# Nanobody variants against a Rhizobiaceae polymer-forming cytoskeletal protein

Target, a polymer-forming cytoskeletal protein from Rhizobiaceae (possibly one domain of it): MDVLNGRIAGPFEVRNTVELGGQIESGATVRPGATFFIRGLVGGYLRVQKGARAVVRGIVDGDIEIEEGANVEIYGCVTGRIRDYSGCCRKSSDTA

Starting nanobody, numbered sequentially along the chain: EVQLVESGGGLVQAGGSLRLSCVASGITLGSGLLAWYRQPPGNERDWVATIRGSKTKYADSVKGRFTVSRDNAKNTLYLQMNSLEPEDTATYYCWDSYDNIWGQGTLVTVSS

Structure prediction before any mutation:
Amino acid sequence: MDVLNGRIAGPFEVRNTVELGGQIESGATVRPGATFFIRGLVGGYLRVQKGARAVVRGIVDGDIEIEEGANVEIYGCVTGRIRDYSGCCRKSSDTA
Amino acid sequence: EVQLVESGGGLVQAGGSLRLSCVASGITLGSGLLAWYRQPPGNERDWVATIRGSKTKYADSVKGRFTVSRDNAKNTLYLQMNSLEPEDTATYYCWDSYDNIWGQGTLVTVSS
Repeated sequence: MDVLNGRIAGPFEVRNTVELGGQIESGATVRPGATFFIRGLVGGYLRVQKGARAVVRGIVDGDIEIEEGANVEIYGCVTGRIRDYSGCCRKSSDTA
Repeated sequence: EVQLVESGGGLVQAGGSLRLSCVASGITLGSGLLAWYRQPPGNERDWVATIRGSKTKYADSVKGRFTVSRDNAKNTLYLQMNSLEPEDTATYYCWDSYDNIWGQGTLVTVSS
């Protein structure tokens, strides 16, 4: 598992298992087969592709797009819209 | 340089109230997103509240009970916690998203 604790300009492609403790400024995409654990902040957008997984315990400062066949759990903050095409996004209640 | 120090935690009975403080140095409160997180014993650190400018957001589990606010003159972020429940027991952390720095945490224990 790769751990990213710095500031990353983005856009960033997640191709393996990654934990973000830091910040991505200009968007991230989670590729098929990858898993993205977000404790820090993803700015711009978060796109979760078919066969990818994301767990949001930090902040997405932007929109989330969840493709059909993706798995997303949201415990944290999303400031934008959640466009869920997967039908299986799990989130605690939010105040959007 | 940039430093966040939380205080105000302690033991409180269910239904009680606490006010947490997070004193920031080396950062201007109006320049970035600040957040409160909490880590219950044996669990993941989870988002609680954010403030950026005048906009605030809250986790659903605390909405209506917790209020985040700030005092720009003191560079201090506050978390007012009312109607506390045992499940609010956690170490509470202040987080500066821009600099990716955490405070050391302040423990809140809510007894039934």

All structures and binding outcomes described here were computed, and none was measured.

## 1. L33->Y, Y58->S, W95->I

With L33->Y in CDR1, Y58->S in CDR2 and W95->I in CDR3, the variant was a far poorer predicted binder than the starting design, which was kept. Binder L33 had rested on target I59, and binder W95 had covered target G40, L41 and I59. Position 58 had made no lasting contact. The variant could not be placed reliably on the target, so its contacts were unknown. Reshaping two side chains over one hydrophobic patch may have spoiled the fit.

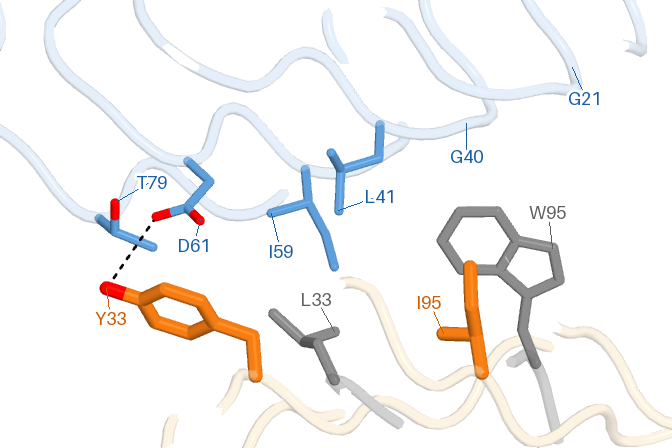
L33->Y and W95->I near target G40, L41 and I59, with old side chains in gray, new ones in orange and target residues in blue. Here and below, any dashes link polar atoms that lie close in one sampled model; the discussion ignores those that don't recur across predictions.

## 2. A35->D, Y58->F, N100->D

Predicted binding was greatly reduced by A35->D, Y58->F and N100->D, and the starting design stayed. Binder A35, in CDR1, had grazed target I59, while N100, in CDR3, had hydrogen-bonded to the backbone of target N5. Binder Y58 had no regular partner. No dependable pose emerged for the variant. Burying a charge beside I59 could be costly, and aspartate lacks asparagine's hydrogen-bond donor, but neither effect was isolated.

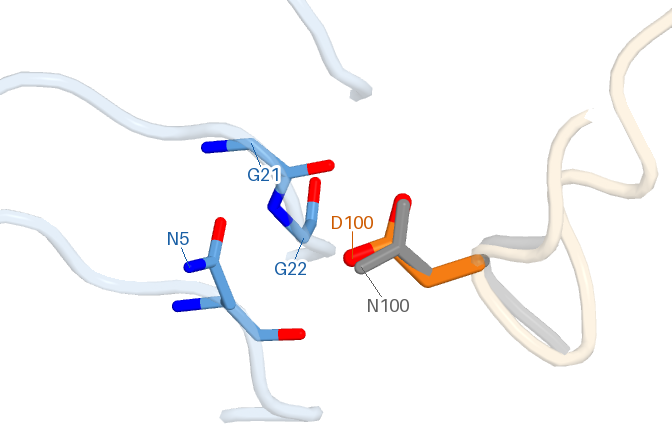
N100->D near target N5, G21 and G22, with the variant laid onto the earlier design's pose.

## 3. Y98->W

Y98->W in CDR3 left predicted binding about the same and was not adopted. The tyrosine had lain against target R7 and hydrogen-bonded to it through the binder's backbone. Tryptophan kept the bond but lost the packing, which suggested that the ring's contact mattered little.

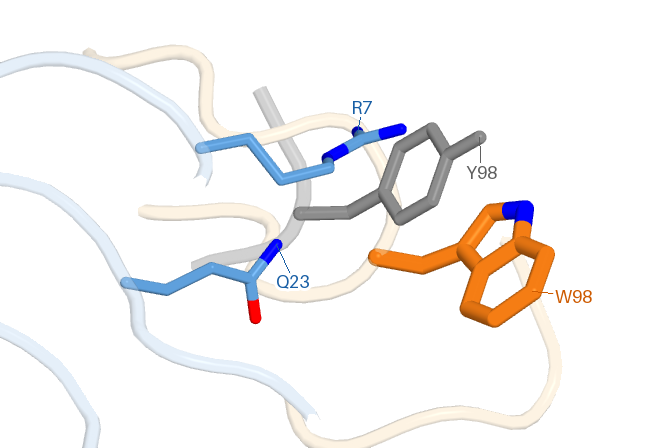
Y98->W near target R7 and Q23.

## 4. K57->W, S97->R, N100->F

The variant carrying K57->W, S97->R and N100->F was predicted to bind far more tightly and became the best design so far. In CDR2, W57 lay against target C77 and T79, as the lysine had. In CDR3, R97 kept serine's backbone hydrogen bond to target Q23. It added salt bridges to target E25 and D61, a hydrogen bond to the E25 backbone, and packing against L41 and D61. Binder F100 gave up the bond to target N5 and spread over G6, R7, G22 and Q23, where glycines leave the backbone open to a flat ring.

Elsewhere, binder T50 shifted from target I59 to C77, and binder L33 and W95 reached target D61 and Q23, respectively. Binder D46 lost its salt bridge to target R57, and binder Y37 left target G58. The wider CDR3 contact plausibly helped, though no single replacement could be credited.

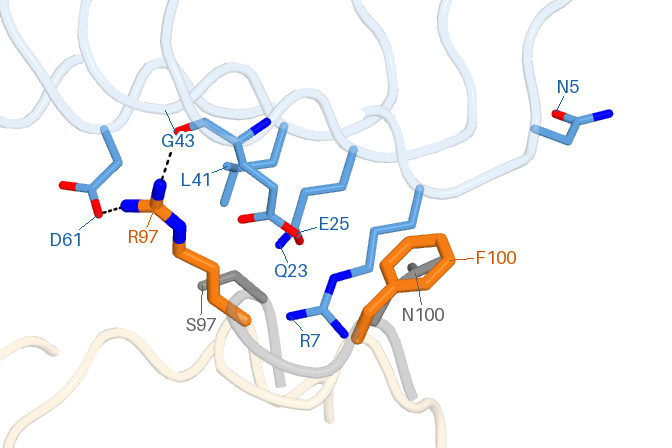
S97->R and N100->F near target R7, Q23, E25 and D61, with the old binder laid onto the new pose.

## 5. D99->E

Predicted binding was essentially unchanged by D99->E in CDR3, so D99 stayed. Both acids only brushed target R7. The longer side chain kept the negative charge and found no new partner.

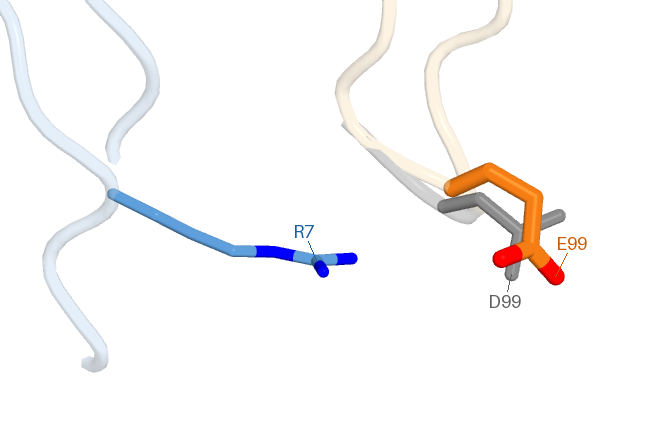
D99->E beside target R7.

## 6. T50->G

T50->G in CDR2 gave a poorer predicted binder than the best design so far and was dropped. Threonine had sat against target C77, whereas glycine made no sustained contact. Removing the side chain probably left a gap that a new contact between binder W47 and target G58 did not make up for.

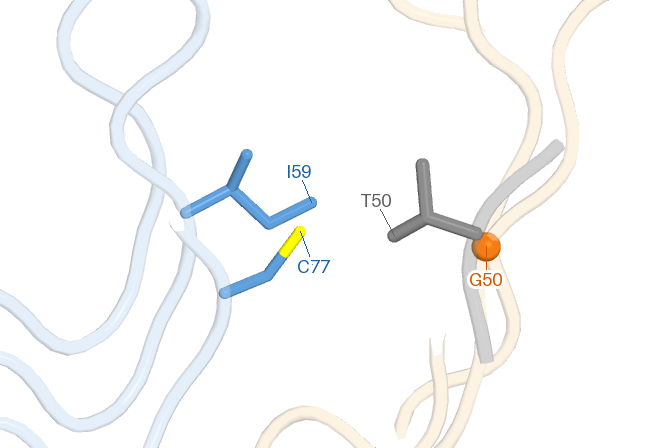
T50->G near target I59 and C77.

## 7. R52->H, R97->N, F100->V

Together, R52->H, R97->N and F100->V sharply reduced predicted binding and were not kept. Binder R52, in CDR2, had formed a salt bridge with target D61 and a hydrogen bond with T79, but histidine only skimmed D61. Binder N97 retained just the contact with target L41, losing the salt bridges and hydrogen bonds. Binder V100 still met target R7, G22 and Q23 but missed G6. Although binder Y37 regained target G58, the combined losses at three sites probably outweighed it.

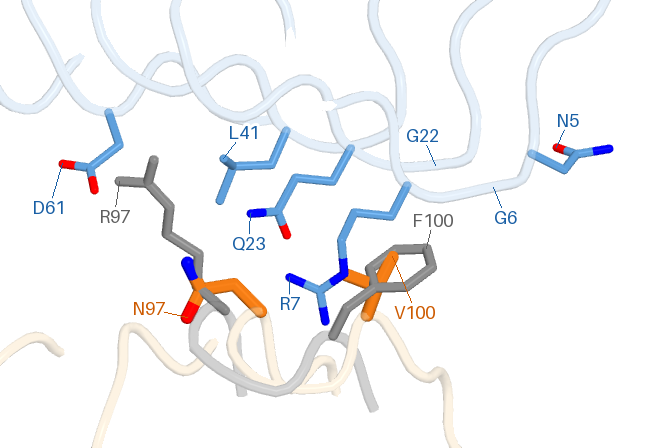
R97->N and F100->V near target G6, R7, G22, Q23, L41 and D61.

## 8. L33->V, W57->D, F100->I

A variant with L33->V, W57->D and F100->I was predicted to bind much more weakly, and the best design so far stood. Binder L33 had touched target L41, I59 and D61, binder W57 had covered C77 and T79, and binder F100 had spanned G6, R7, G22 and Q23. The variant's position on the target was too uncertain to assign contacts. All three side chains had shrunk, so lost packing was a plausible cause.

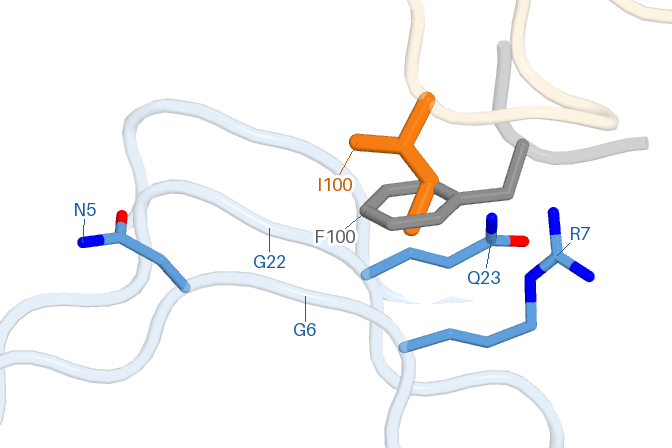
F100->I near target G6, R7, G22 and Q23.

## 9. Y98->K

Y98->K improved predicted binding, and this variant became the best design so far. Lysine made the same backbone hydrogen bond to target R7 as tyrosine and added nothing else. The contacts did not explain the gain, though they showed that the bond needed no aromatic side chain.

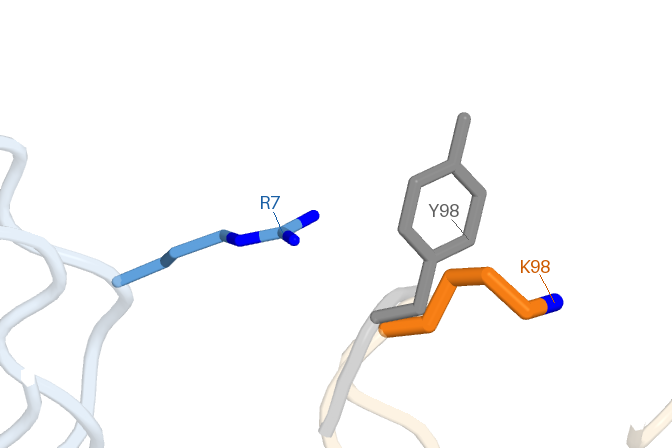
Y98->K beside target R7.

## 10. F100->Y

After F100->Y, predicted binding was much as before, and phenylalanine was retained. The tyrosine still lay over target G6, R7 and Q23, gaining a hydrogen bond to the G6 backbone but losing G22. Binder framework residue E44 also formed a salt bridge with target R39. The gains and the loss may have balanced, with either ring suiting the site.

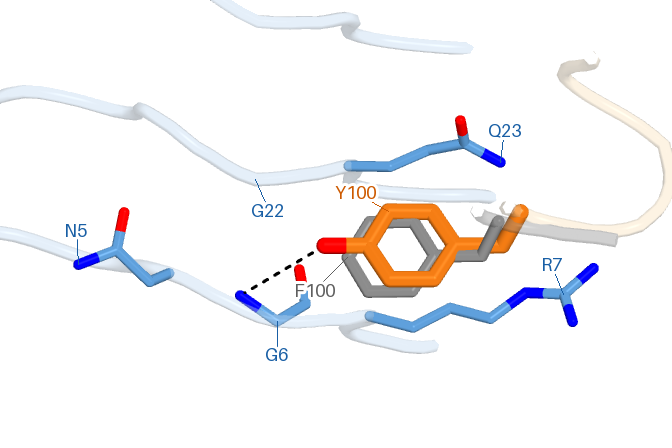
F100->Y near target G6, R7, G22 and Q23.

## 11. R52->W, W57->Q, R97->T

R52->W, W57->Q and R97->T produced a better predicted binder, which took over as the best design so far. Binder W52 exchanged arginine's bonds to target D61 and T79 for packing against C77 and T79, the pair that binder W57 had covered. Binder Q57 still touched target C77 and added a hydrogen bond to the V78 backbone. Binder T97 kept the backbone bond to target Q23 and the contact with L41, but no longer reached E25 or D61. Binder E44 gained a salt bridge to target R39.

The arginines' salt bridges were thus dispensable in this combination. Keeping an indole over target C77 and T79 while adding a backbone bond may have more than compensated, but the replacements were not tried separately.

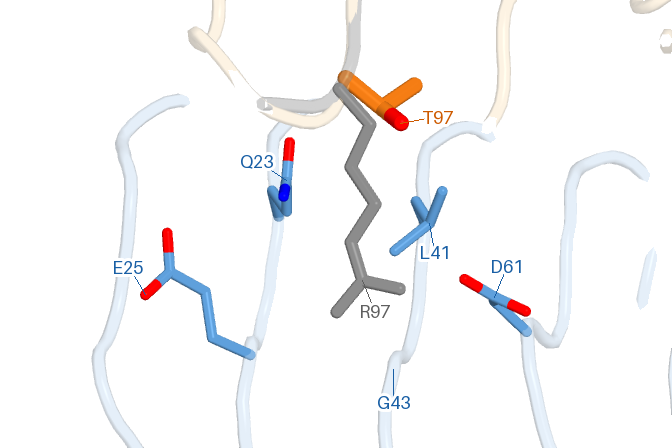
R97->T near target Q23, E25, L41 and D61.

## 12. D99->T

With D99->T, the nanobody was predicted to bind more weakly, so D99 remained. Both residues made only a glancing contact with target R7, and binder D60 picked up target S92, so direct contacts did not account for the drop. Since glutamate had been tolerated, a negative charge near R7 may have been useful.

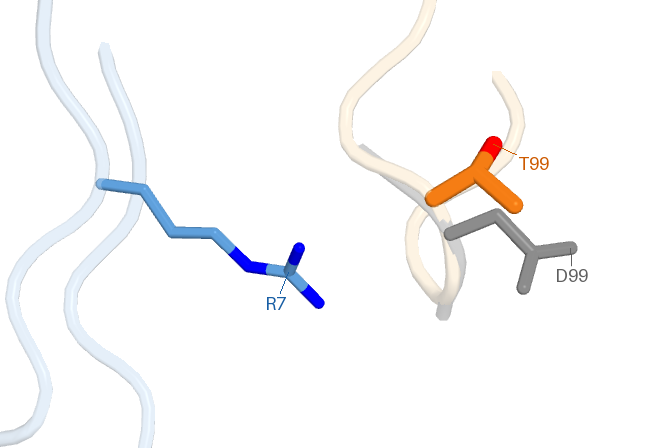
D99->T beside target R7.

## 13. L33->I, A35->P, T97->E

Predicted binding fell steeply with L33->I, A35->P and T97->E, and the variant was set aside. Binder I33 added target L41 to leucine's contacts with I59 and D61, and binder P35 pressed more closely on I59 than alanine had. Binder E97 kept threonine's contacts but put a negative charge near target D61. That repulsion, or strain from proline in a binder strand, may have outweighed the extra packing.

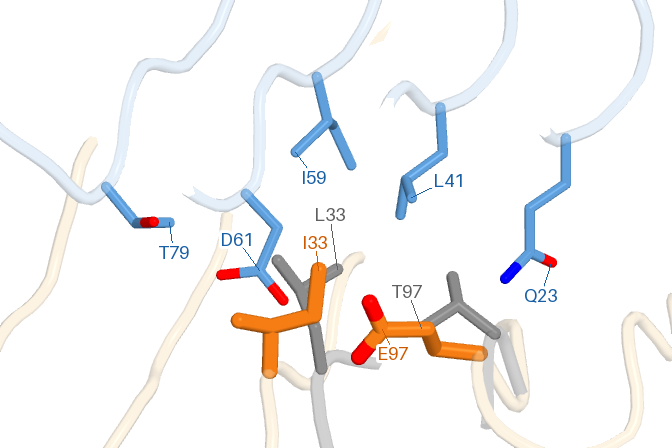
L33->I and T97->E near target Q23, L41, I59 and D61.

## 14. A35->G

A35->G alone made a much poorer predicted binder and was not carried forward. Alanine's light touch on target I59 disappeared, and other contacts shifted. Binder L33 moved from target I59 to T79, while binder W95 gained I59. Binder Y37 lost its hydrogen bond to the target G40 backbone, and binder D60 lost one to target S93, whose backbone now bonded to binder K63. The alanine's methyl group may have held neighboring side chains in place or steadied the strand.

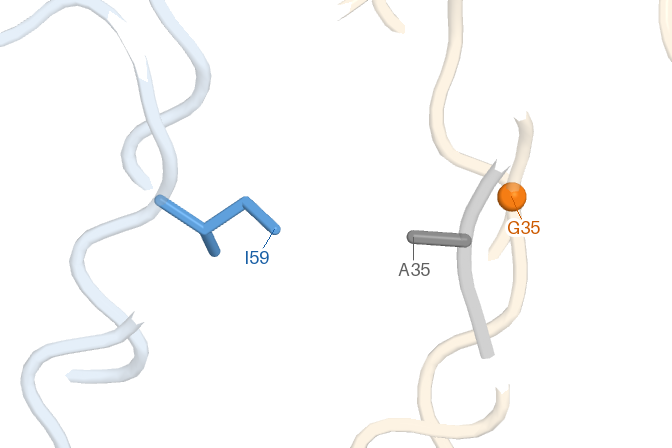
A35->G beside target I59.

## 15. A35->N, T50->S, F100->Y

The combination of A35->N, T50->S and F100->Y reduced predicted binding, leaving the best design so far in place. Binder N35 sat more firmly against target I59, while binder S50 only grazed I59 and C77. Binder Y100 again traded target G22 for a bond to the G6 backbone. Binder L33 lost target I59, and binder D60 lost a hydrogen bond to target S93. Because F100->Y had been neutral in an earlier design, the polar amide beside I59 and the looser fit at C77 were the likelier causes.

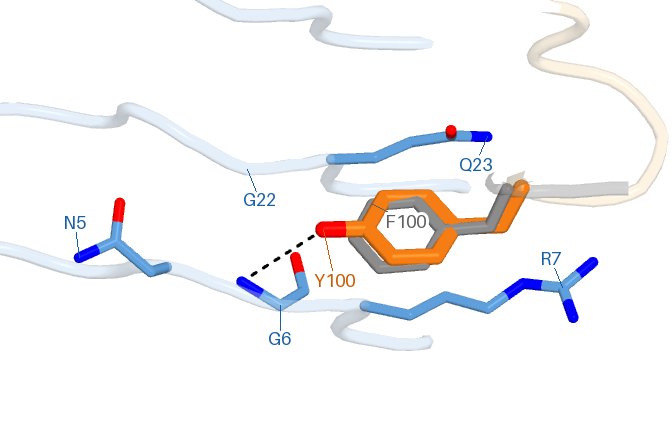
F100->Y near target N5, G6, R7, G22 and Q23.

## 16. L33->R, D99->K, F100->D

L33->R, D99->K and F100->D yielded a variant predicted to bind far more weakly, and none was kept. Binder R33 gained a salt bridge to target D61 but left I59. Binder K99 brushed target R7 as aspartate had, now with a like charge. Binder D100 made only faint contact with the surface that phenylalanine had covered.

Binder Y37, T50 and W52 lost their packing against target I59, C77 and T79, respectively. New contacts from binder D46, W47 and T97 to target R57, G58 and R7 apparently could not offset the lost nonpolar contact.

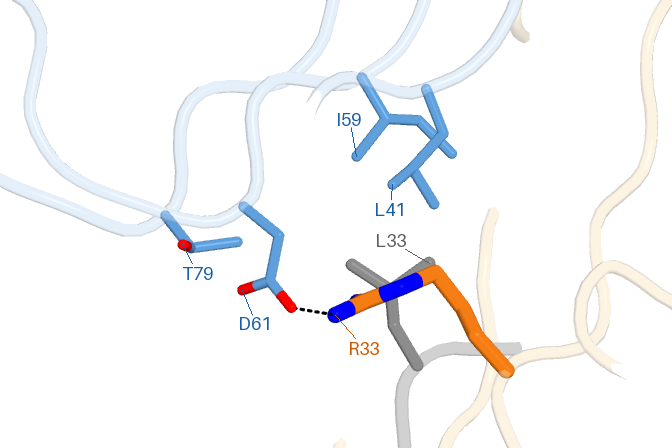
L33->R near target L41, I59, D61 and T79.

## 17. G32->S, W52->R, F100->G

Predicted binding was heavily reduced by G32->S, W52->R and F100->G, and the variant was discarded. Neither residue at CDR1 position 32 engaged the target consistently. Binder R52 restored the salt bridge to target D61 at the cost of packing against C77 and T79, and binder G100 scarcely reached target R7 and Q23. Binder D46 and T50 gained target R57 and I59, respectively, while binder L33 lost I59 and binder D60 lost a bond to target S93. Removing both aromatic side chains was the likeliest cause, though their shares could not be separated.

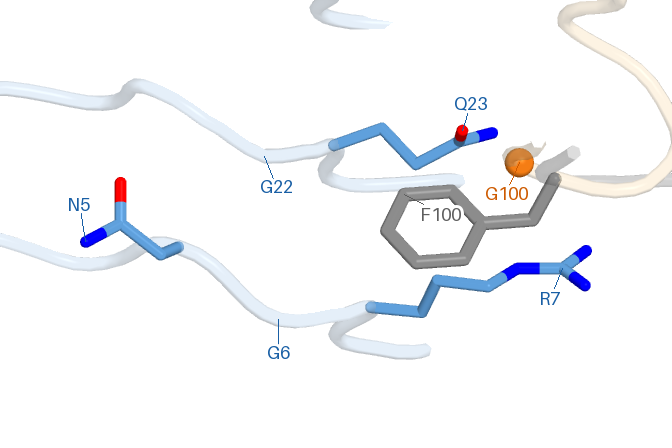
F100->G near target G6, R7, G22 and Q23.

## The final design

The best design overall was variant 11, which differed from the start by R52->W, K57->Q, S97->T, Y98->K and N100->F. It was a far better predicted binder than the starting nanobody, and its interface was modelled with confidence.

Final sequence: EVQLVESGGGLVQAGGSLRLSCVASGITLGSGLLAWYRQPPGNERDWVATIWGSKTQYADSVKGRFTVSRDNAKNTLYLQMNSLEPEDTATYYCWDTKDFIWGQGTLVTVSS

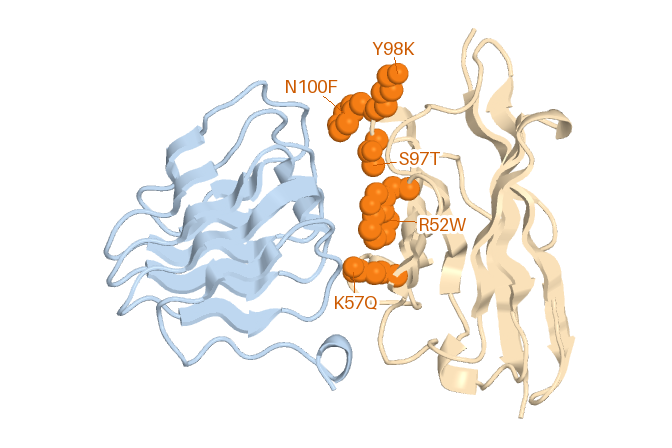
The whole final complex, with the target in pale blue, the binder in pale orange and the side chains that differ from the start as orange spheres.

## What the target wants from a binder

The predictions favored nonpolar cover for target L41 and I59, supplied by binder L33, Y37, W47 and W95, with alanine at position 35. Around target C77, they favored threonine at binder position 50 and a tryptophan in CDR2, best seen as W52 alongside a Q57 that bonded to the target V78 backbone. Framework residues added polar contacts: binder Y37 to the backbone of target R39 and G40, binder E44 to R39, and binder D60 to S93.

In CDR3, the predictions favored phenylalanine or tyrosine at position 100, over the target's glycine-rich loops, and an acid at 99. Binder positions 97 and 98 held target Q23 and R7 through backbone hydrogen bonds, with threonine and lysine in the best design.

The clearest things to avoid were glycine at binder position 35 or 50 and loss of the acid at 99, each of which reduced predicted binding by itself. Evidence from combined replacements also argued against non-aromatic residues at 100, an acid at 97 near target D61, and polar residues or proline at 35. Salt bridges to target D61 were optional, and variants that gained one while giving up nonpolar packing were poorer predicted binders.